Interviewer: The target is a universal stress protein from Deinococcus.

Target sequence: MFKHIFVTTDGSPCGDAALPLAAGLADTCGAALTVAYVVPDLLAGHEGPYVRDYVQELAEAQEQGRSVLRRAATARPGTQTVLLDSRASTVARSLLRGAQTQGADLIVMSTHGRSGLGRLLLGSVAEEVTRHAAVPVLLVRAGDPAPQTSSSEAPA

Starting minibinder: MSEEEIAKALAKVFENMKEPKSIVSFKVEGEPFEIEVFKEDDLTVVATPNGIYYFKDGKLVKKEN

Here is the predicted structure of the unmutated complex.
């Protein structure tokens, strides 16, 4: 059975779809769970003039990642977290390297990321991870965020 | 890790699912394949391209190819 599950999220509702499945698998297998967040490369694909506040924007992106990971750790005590850097690499390569460094034997991720569009079959990050992973990959299909009967329905 | 072991773990995770069906994609080597998980009476059913696994209370009770 799996001993160390590595799940990734970008903090979006679609990107978070993999977290409940990964946590359930970890509980079922008695496995360690690491939740990973990759800080986006703020300069990737840009040739424009948006570098003047780079240090501040990087710090804010890192804090966003830490906030996402903090929520995941609070939701399930004992969850390990890792904040990854995608500079000079791709998001997928950073995830693959992170999973290998942690000794993970399963990668879990959503088929979609920040776009949240239910009509997308497979995001580019998920495709690249699946293509190059040295361990099994479990992809969770994100549905549209729906007003559901659980905690989001509760009157407040 | 075997397909049956994954099917068992998925059946246990989705034992109390609210949706009528959930679909995940799994890849070990080669092409990814889809796994469907749904309820049929008191069984949790995990369907793969290689077989259909029927679980009751977390235990495999039937497999079909």
């Amino acid at each position: 059975m799996f001993k160390h599950i590595f799940v990734t999220t970008d903090g979006s509702p679609c990107g978070d779809a993999a977290l409940p499945l990964a946590a359930g698998l970890a509980d079922t297998c008695g496995a360690a769970l690491t939740v990973a967040y990759v800080v986006p490369d703020l300069l990737a694909g840009h040739e424009g003039p948006y570098v003047r506040d780079y240090v501040q924007e990087l710090a804010e992106a890192q804090e966003q990642g830490r906030s996402v990971l903090r929520r995941a750790a609070t939701a399930r005590p004992g969850t390990q977290t890792v904040l990854l850097d995608s500079r000079a690499s791709t998001v997928a390569r950073s995830l693959l390297r992170g999973a290998q460094t942690q000794g993970a034997d399963l990668i879990v991720m959503s088929t979609h990321g920040r776009s949240g569009l239910g009509r997308l079959l497979l995001g580019s990050v998920a495709e690249e991870v699946t293509r190059h992973a040295a361990v099994p990959v479990l992809l969770v299909r994100a549905g549209d965020p729906a007003p559901q009967t659980s905690s989001s329905e509760a009157p407040a | 890790m075997s397909e049956e072991e994954i099917a068992k773990a998925l059946a246990k995770v989705f034992e109390n699912m609210k949706e009528p069906k959930s679909i995940v994609s799994f890849k070990v080597e080669g092409e990814p394949f889809e796994i469907e998980v749904f309820k049929e009476d008191d069984l949790t059913v995990v369907a793969t391209p290689n077989g259909i696994y029927y679980f009751k209370d977390g235990k495999l009770v039937k497999k079909e190819n």

Designer: The structures and outcomes here are all computed predictions of binding, and none is measured.

Interviewer: What happens with K27S, in the binder's first strand?

Designer: The calculation is indifferent, so the starting design stays. Lys27 lies against target Thr130 and hydrogen-bonds to its backbone. Serine gives that up but keeps the backbone pairing with target Val137, suggesting the long side chain is dispensable.

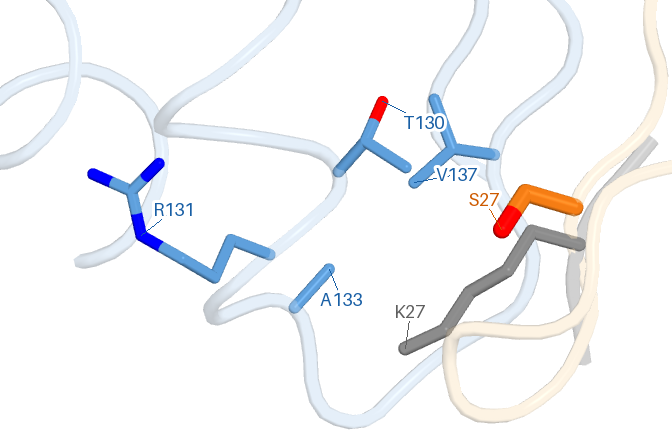
K27S near target Thr130 and Val137, with the old side chain gray, the new one orange and target residues blue. Throughout, dashed lines are the polar contacts of just the one model drawn; the text follows the consensus of the predictions, so the two can differ.

Interviewer: And A9G and V13M in the binder's first helix, together with K27L?

Designer: That candidate is strongly disfavored, with no reliable placement on the target. Val13 had rested against target Leu21, Gly24 and Leu25, where methionine might be crowded, and glycine could loosen the helix. No single substitution can be blamed.

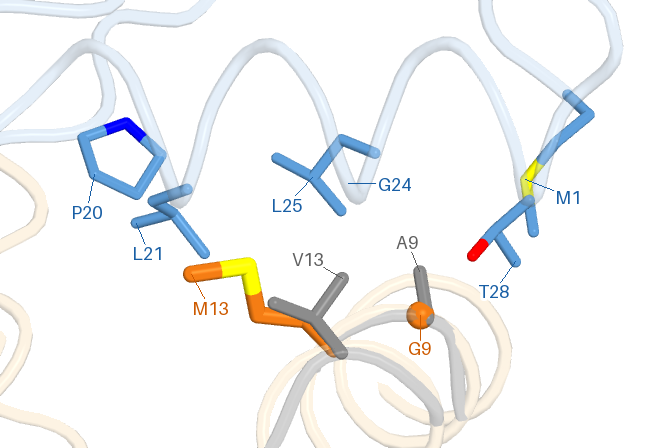
V13M and A9G laid onto the earlier pose, near target Leu21, Gly24, Leu25 and Thr28.

Interviewer: What about M1Q, V28K and P32V?

Designer: They come out about even and are not kept. At the binder's tip, Gln1 still touches target Phe2 but loses target Met1. On the strands, Lys28 lets go of target Pro136, and Val32 drops a faint contact with target Thr130. These contacts seem to matter little.

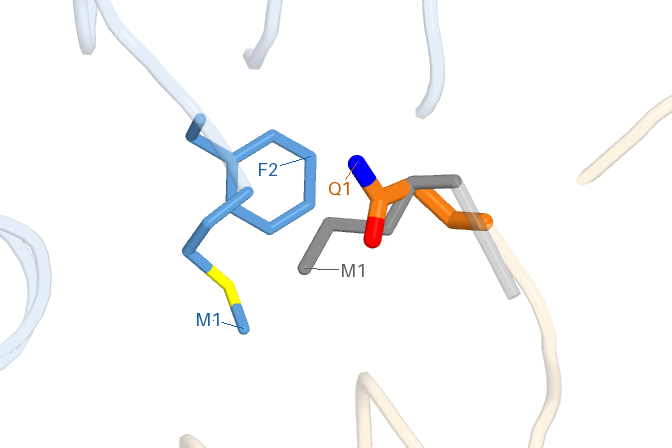
M1Q beside target Met1 and Phe2.

Interviewer: How does K12Y fare, in the helix?

Designer: The calculation disfavors it. Lys12 leans on target Thr28, whereas the tyrosine candidate has no dependable pose. A broad ring may fit here less easily than a flexible chain.

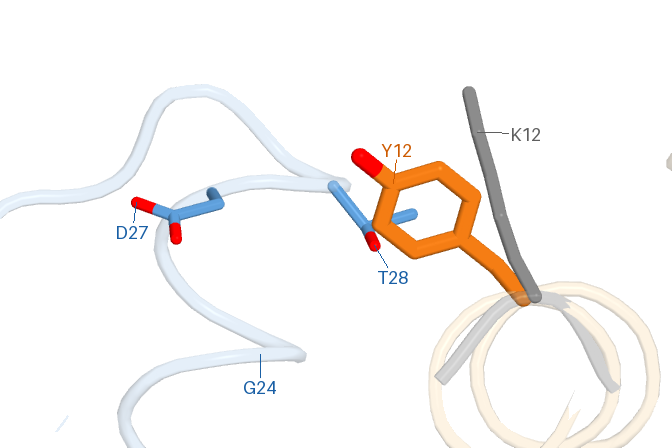
K12Y laid onto the earlier pose, near target Gly24, Asp27 and Thr28.

Interviewer: And S25L, in the first strand?

Designer: It is strongly favored and becomes the best design so far. Ser25 pairs its backbone with target Leu139, while Leu25 lies against target Leu138. The pose shifts, so binder Val24 now pairs with target Leu139, and binder Ser22 with target Arg141. Leucine plausibly suits this greasy target strand better than a small polar residue.

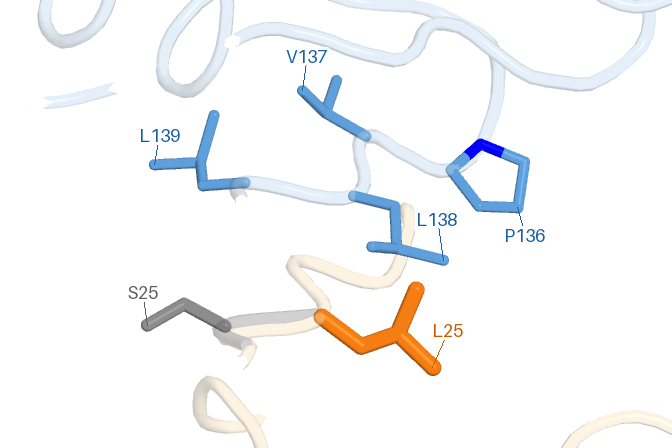
S25L along target Pro136, Val137, Leu138 and Leu139.

Interviewer: What does I23D do on that same strand?

Designer: This one is strongly disfavored. Ile23 covers target Leu138 and Val140. Aspartate instead makes a salt bridge and a backbone hydrogen bond with target Arg141, and the strand pairing shifts again. The new bonds apparently cannot repay the lost hydrophobic cover.

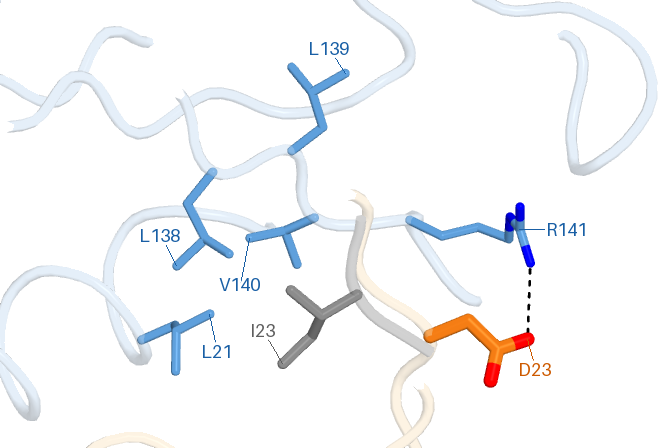
I23D near target Leu138, Val140 and Arg141.

Interviewer: And E34L, in the binder's second strand?

Designer: It is disfavored. Glu34 formed a salt bridge with target Arg141 at the start, but in the best design so far it has no lasting contact, and neither does leucine. Binder Ser22 loses its backbone bond to target Arg141, so any effect seems indirect.

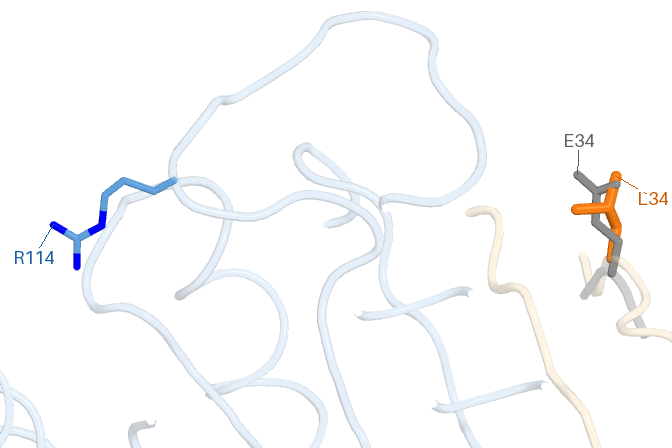
E34L with target Arg114.

Interviewer: What comes of V13A, K21H and S22Y together?

Designer: The calculation favors them, and all are carried forward. Ala13 keeps valine's contacts with target Leu21 and Gly24. In the binder's loop, His21 reaches where lysine did not, hydrogen-bonding to the backbone of target Gly143 and Asp144. Tyr22 trades serine's backbone bond for contact with target Ala17, Val140, Arg141 and Ala142. As the pose shifts, binder Met17 settles onto target Pro20 and Leu21. The credit belongs to the set.

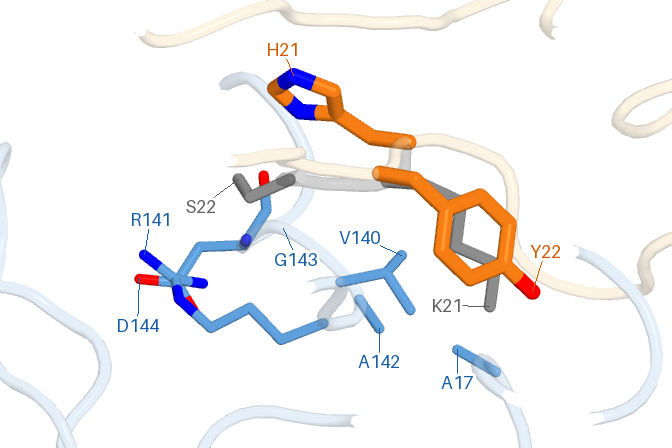
S22Y and K21H, with the old binder laid onto the new pose, near target Ala17 and Val140 through Asp144.

Interviewer: What about M17K, in that loop?

Designer: The candidate is strongly disfavored. Met17 spreads over target Ala17, Pro20 and Leu21, while lysine only grazes Pro20. This nonpolar patch of helix probably has little to offer a charged tip.

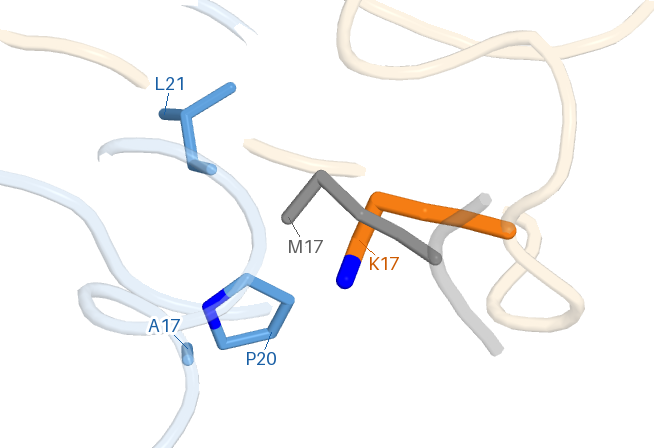
M17K beside target Ala17, Pro20 and Leu21.

Interviewer: And A9L, K27S and E36D?

Designer: Together they are favored, giving a new best design so far. Ala9 touches target Thr28, and leucine extends that to target Met1, Phe2 and Cys29. Ser27 again loses target Thr130 while keeping its backbone pairing, and binder position 36 makes no steady contact either way. The added hydrophobic reach is a likely explanation, though A9L is not tested alone.

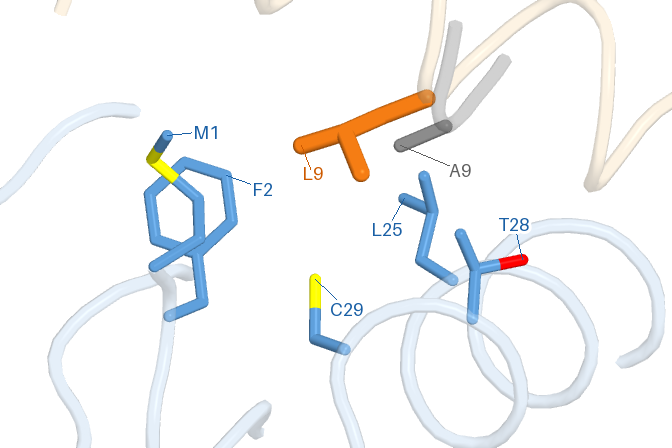
A9L among target Met1, Phe2, Leu25, Thr28 and Cys29.

Interviewer: How do L10N, E19L and F26W turn out?

Designer: The calculation strongly disfavors them. In the helix, Asn10 loses leucine's light touch on target Leu21, Leu25 and Leu138. In the loop, Leu19 leaves target Ala142. On the strand, Trp26 keeps target Leu138 but exchanges Pro136 for Phe2 and Leu106, and the pose moves. Either the added polarity or the bulkier ring might be costly, but the effects cannot be separated.

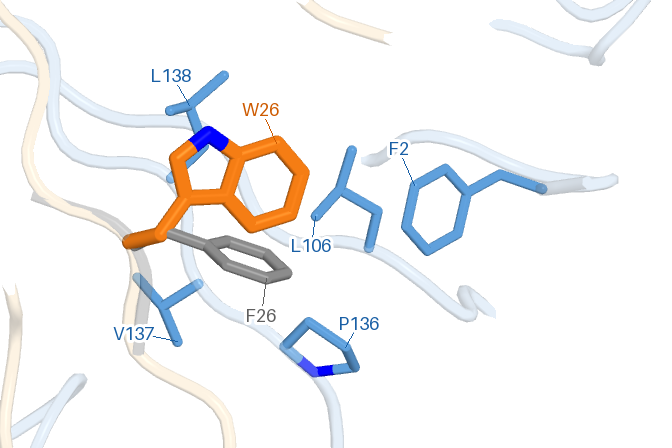
F26W near target Phe2, Leu106, Pro136 and Leu138.

Interviewer: What about L9M, V24I and L25R?

Designer: That combination is disfavored. Met9 keeps most of leucine's contacts but loses target Thr28, and Ile24 touches target Val140 as valine does. Leu25 by now both pairs with target Leu139 and rests against it. Arginine retains only the backbone bond, so lost hydrophobic contact may contribute.

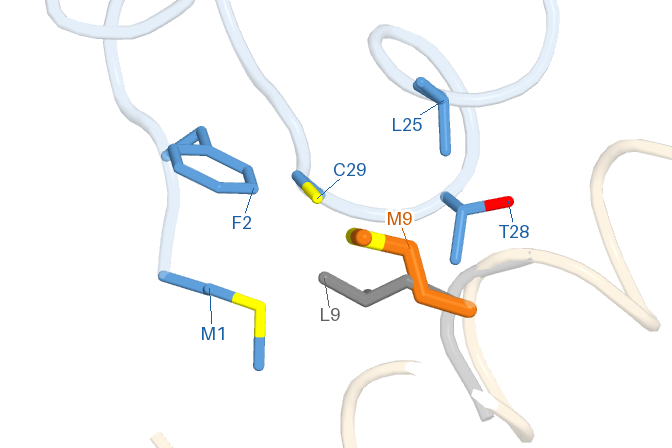
L9M near target Met1, Phe2, Thr28 and Cys29.

Interviewer: And Y22L, at the start of the first strand?

Designer: It is favored and carried forward. Of tyrosine's partners on the target, Ala17, Val140, Arg141 and Ala142, leucine keeps only Val140, while binder Leu10 gains contact with target Leu21. The smaller side chain may let the helix seat better, though the contacts don't fully explain the gain.

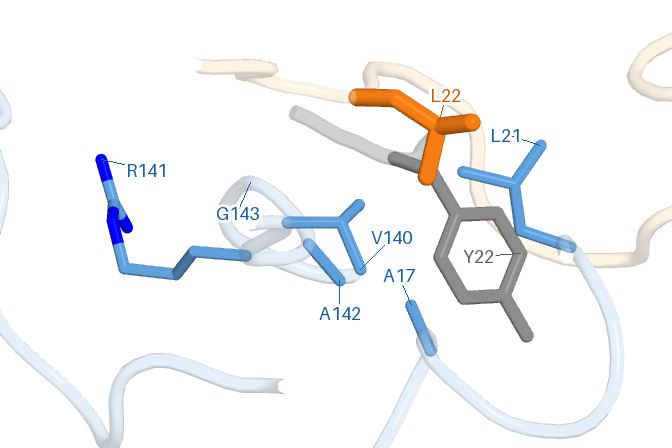
Y22L near target Ala17, Leu21, Val140, Arg141 and Ala142.

Interviewer: What does V24A do, further along?

Designer: The calculation sees little difference, so valine stays. Alanine keeps target Val140 and loses Leu138, while binder Leu22 and Ile23 pick up target Leu21 and Leu120, respectively. Those neighbors may be compensating.

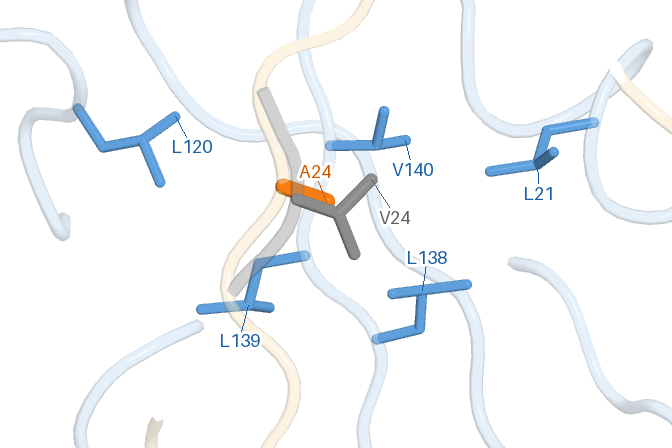
V24A near target Leu21, Leu120, Leu138 and Val140.

Interviewer: And L9H, E19Y and H21L?

Designer: These are disfavored. His9 hydrogen-bonds to target Thr28 but loses target Phe2. Tyr19 keeps target Ala142 and adds Ala17, and Leu21 preserves histidine's backbone bond to target Gly143. A polar ring in the greasy site around binder position 9 is one possible cause, unconfirmed in this mixture.

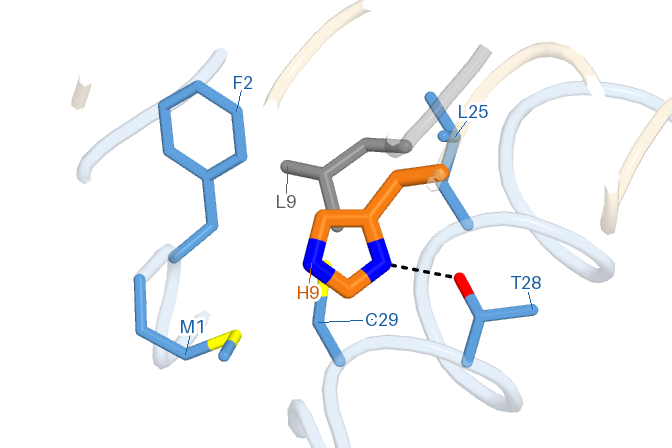
L9H near target Met1, Phe2, Thr28 and Cys29.

Interviewer: What happens with F14Y, E19T and L25K?

Designer: The calculation disfavors this candidate. Position 14 in the binder's helix has no lasting contact with either ring, and Thr19 keeps target Ala142. Lys25 holds target Leu139 but loses leucine's contact with target Leu122. As with arginine, a charge here may be unwelcome, although both come with other substitutions.

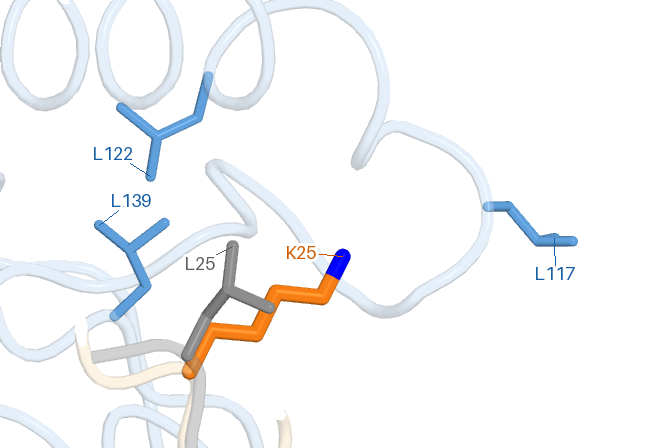
L25K beside target Leu117, Leu122 and Leu139.

Interviewer: How about K12R?

Designer: It is neither favored nor disfavored, and lysine remains. Arginine leans on target Thr28 just as lysine does. Given the tyrosine result, a long, flexible side chain seems to suit this spot.

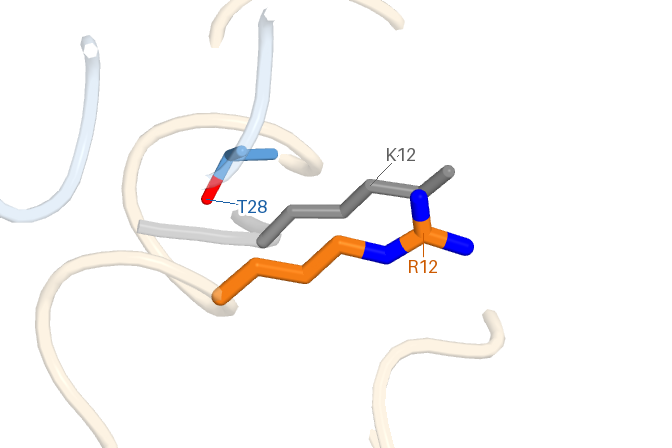
K12R beside target Thr28.

Interviewer: And K39R, in the second strand?

Designer: The outcome is essentially unchanged, and it is not kept. Neither side chain engages the target. Binder Glu19 and Pro20 lose contact with target Ala142 and Pro145, at no evident cost.

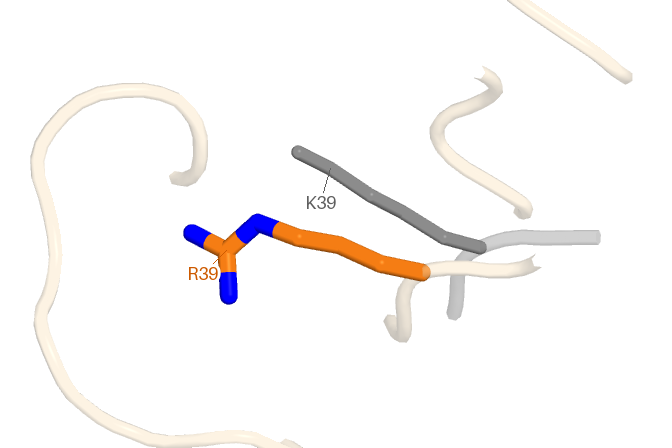
K39R, with no target residue close enough to be drawn.

Interviewer: Which design is best overall?

Designer: The one reached with Y22L, which the calculation strongly favors over the start and models with a confident interface. It carries A9L, V13A, K21H, S22L, S25L, K27S and E36D.

Final sequence: MSEEEIAKLLAKAFENMKEPHLIVLFSVEGEPFEIDVFKEDDLTVVATPNGIYYFKDGKLVKKEN

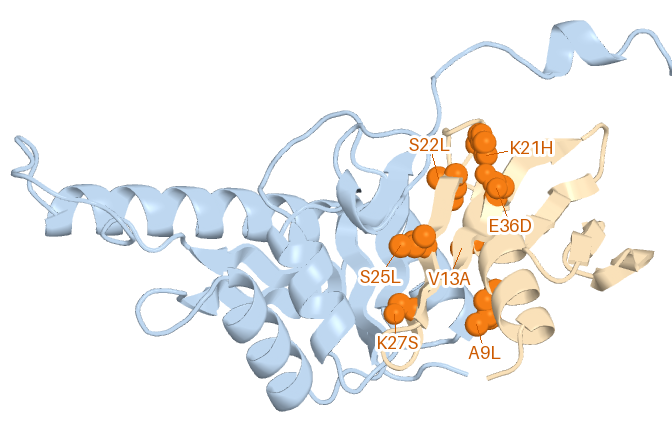
The final complex, with the target pale blue, the binder pale orange and side chains that differ from the start as orange spheres.

Interviewer: So what does this target want from a binder?

Designer: The predictions favor a hydrophobic strand paired with the target's own, with backbone bonds from binder Ile23, Leu25 and Ser27 to target Arg141, Leu139 and Val137. Leucine at binder positions 22 and 25 has the most direct support, covering target Val140, Leu122 and Leu139. Phe26 lies over target Pro136 and Leu138, while positions 24 and 27 tolerate small side chains.

Beside the strand, they favor nonpolar cover for the target's helix and first residues: binder Met17 on target Pro20 and Leu21 and, on evidence from combined substitutions, Leu9 by target Phe2 and Cys29, with a small Ala13 against target Gly24. Binder position 12 suits lysine or arginine, and His21 adds a backbone bond to target Gly143.

They weigh against lysine at binder position 17, aspartate at 23, tyrosine at 12, leucine at 34 and probably a positive charge at 25. Above all, avoid trading hydrophobic contact for a charge, even one that makes a salt bridge.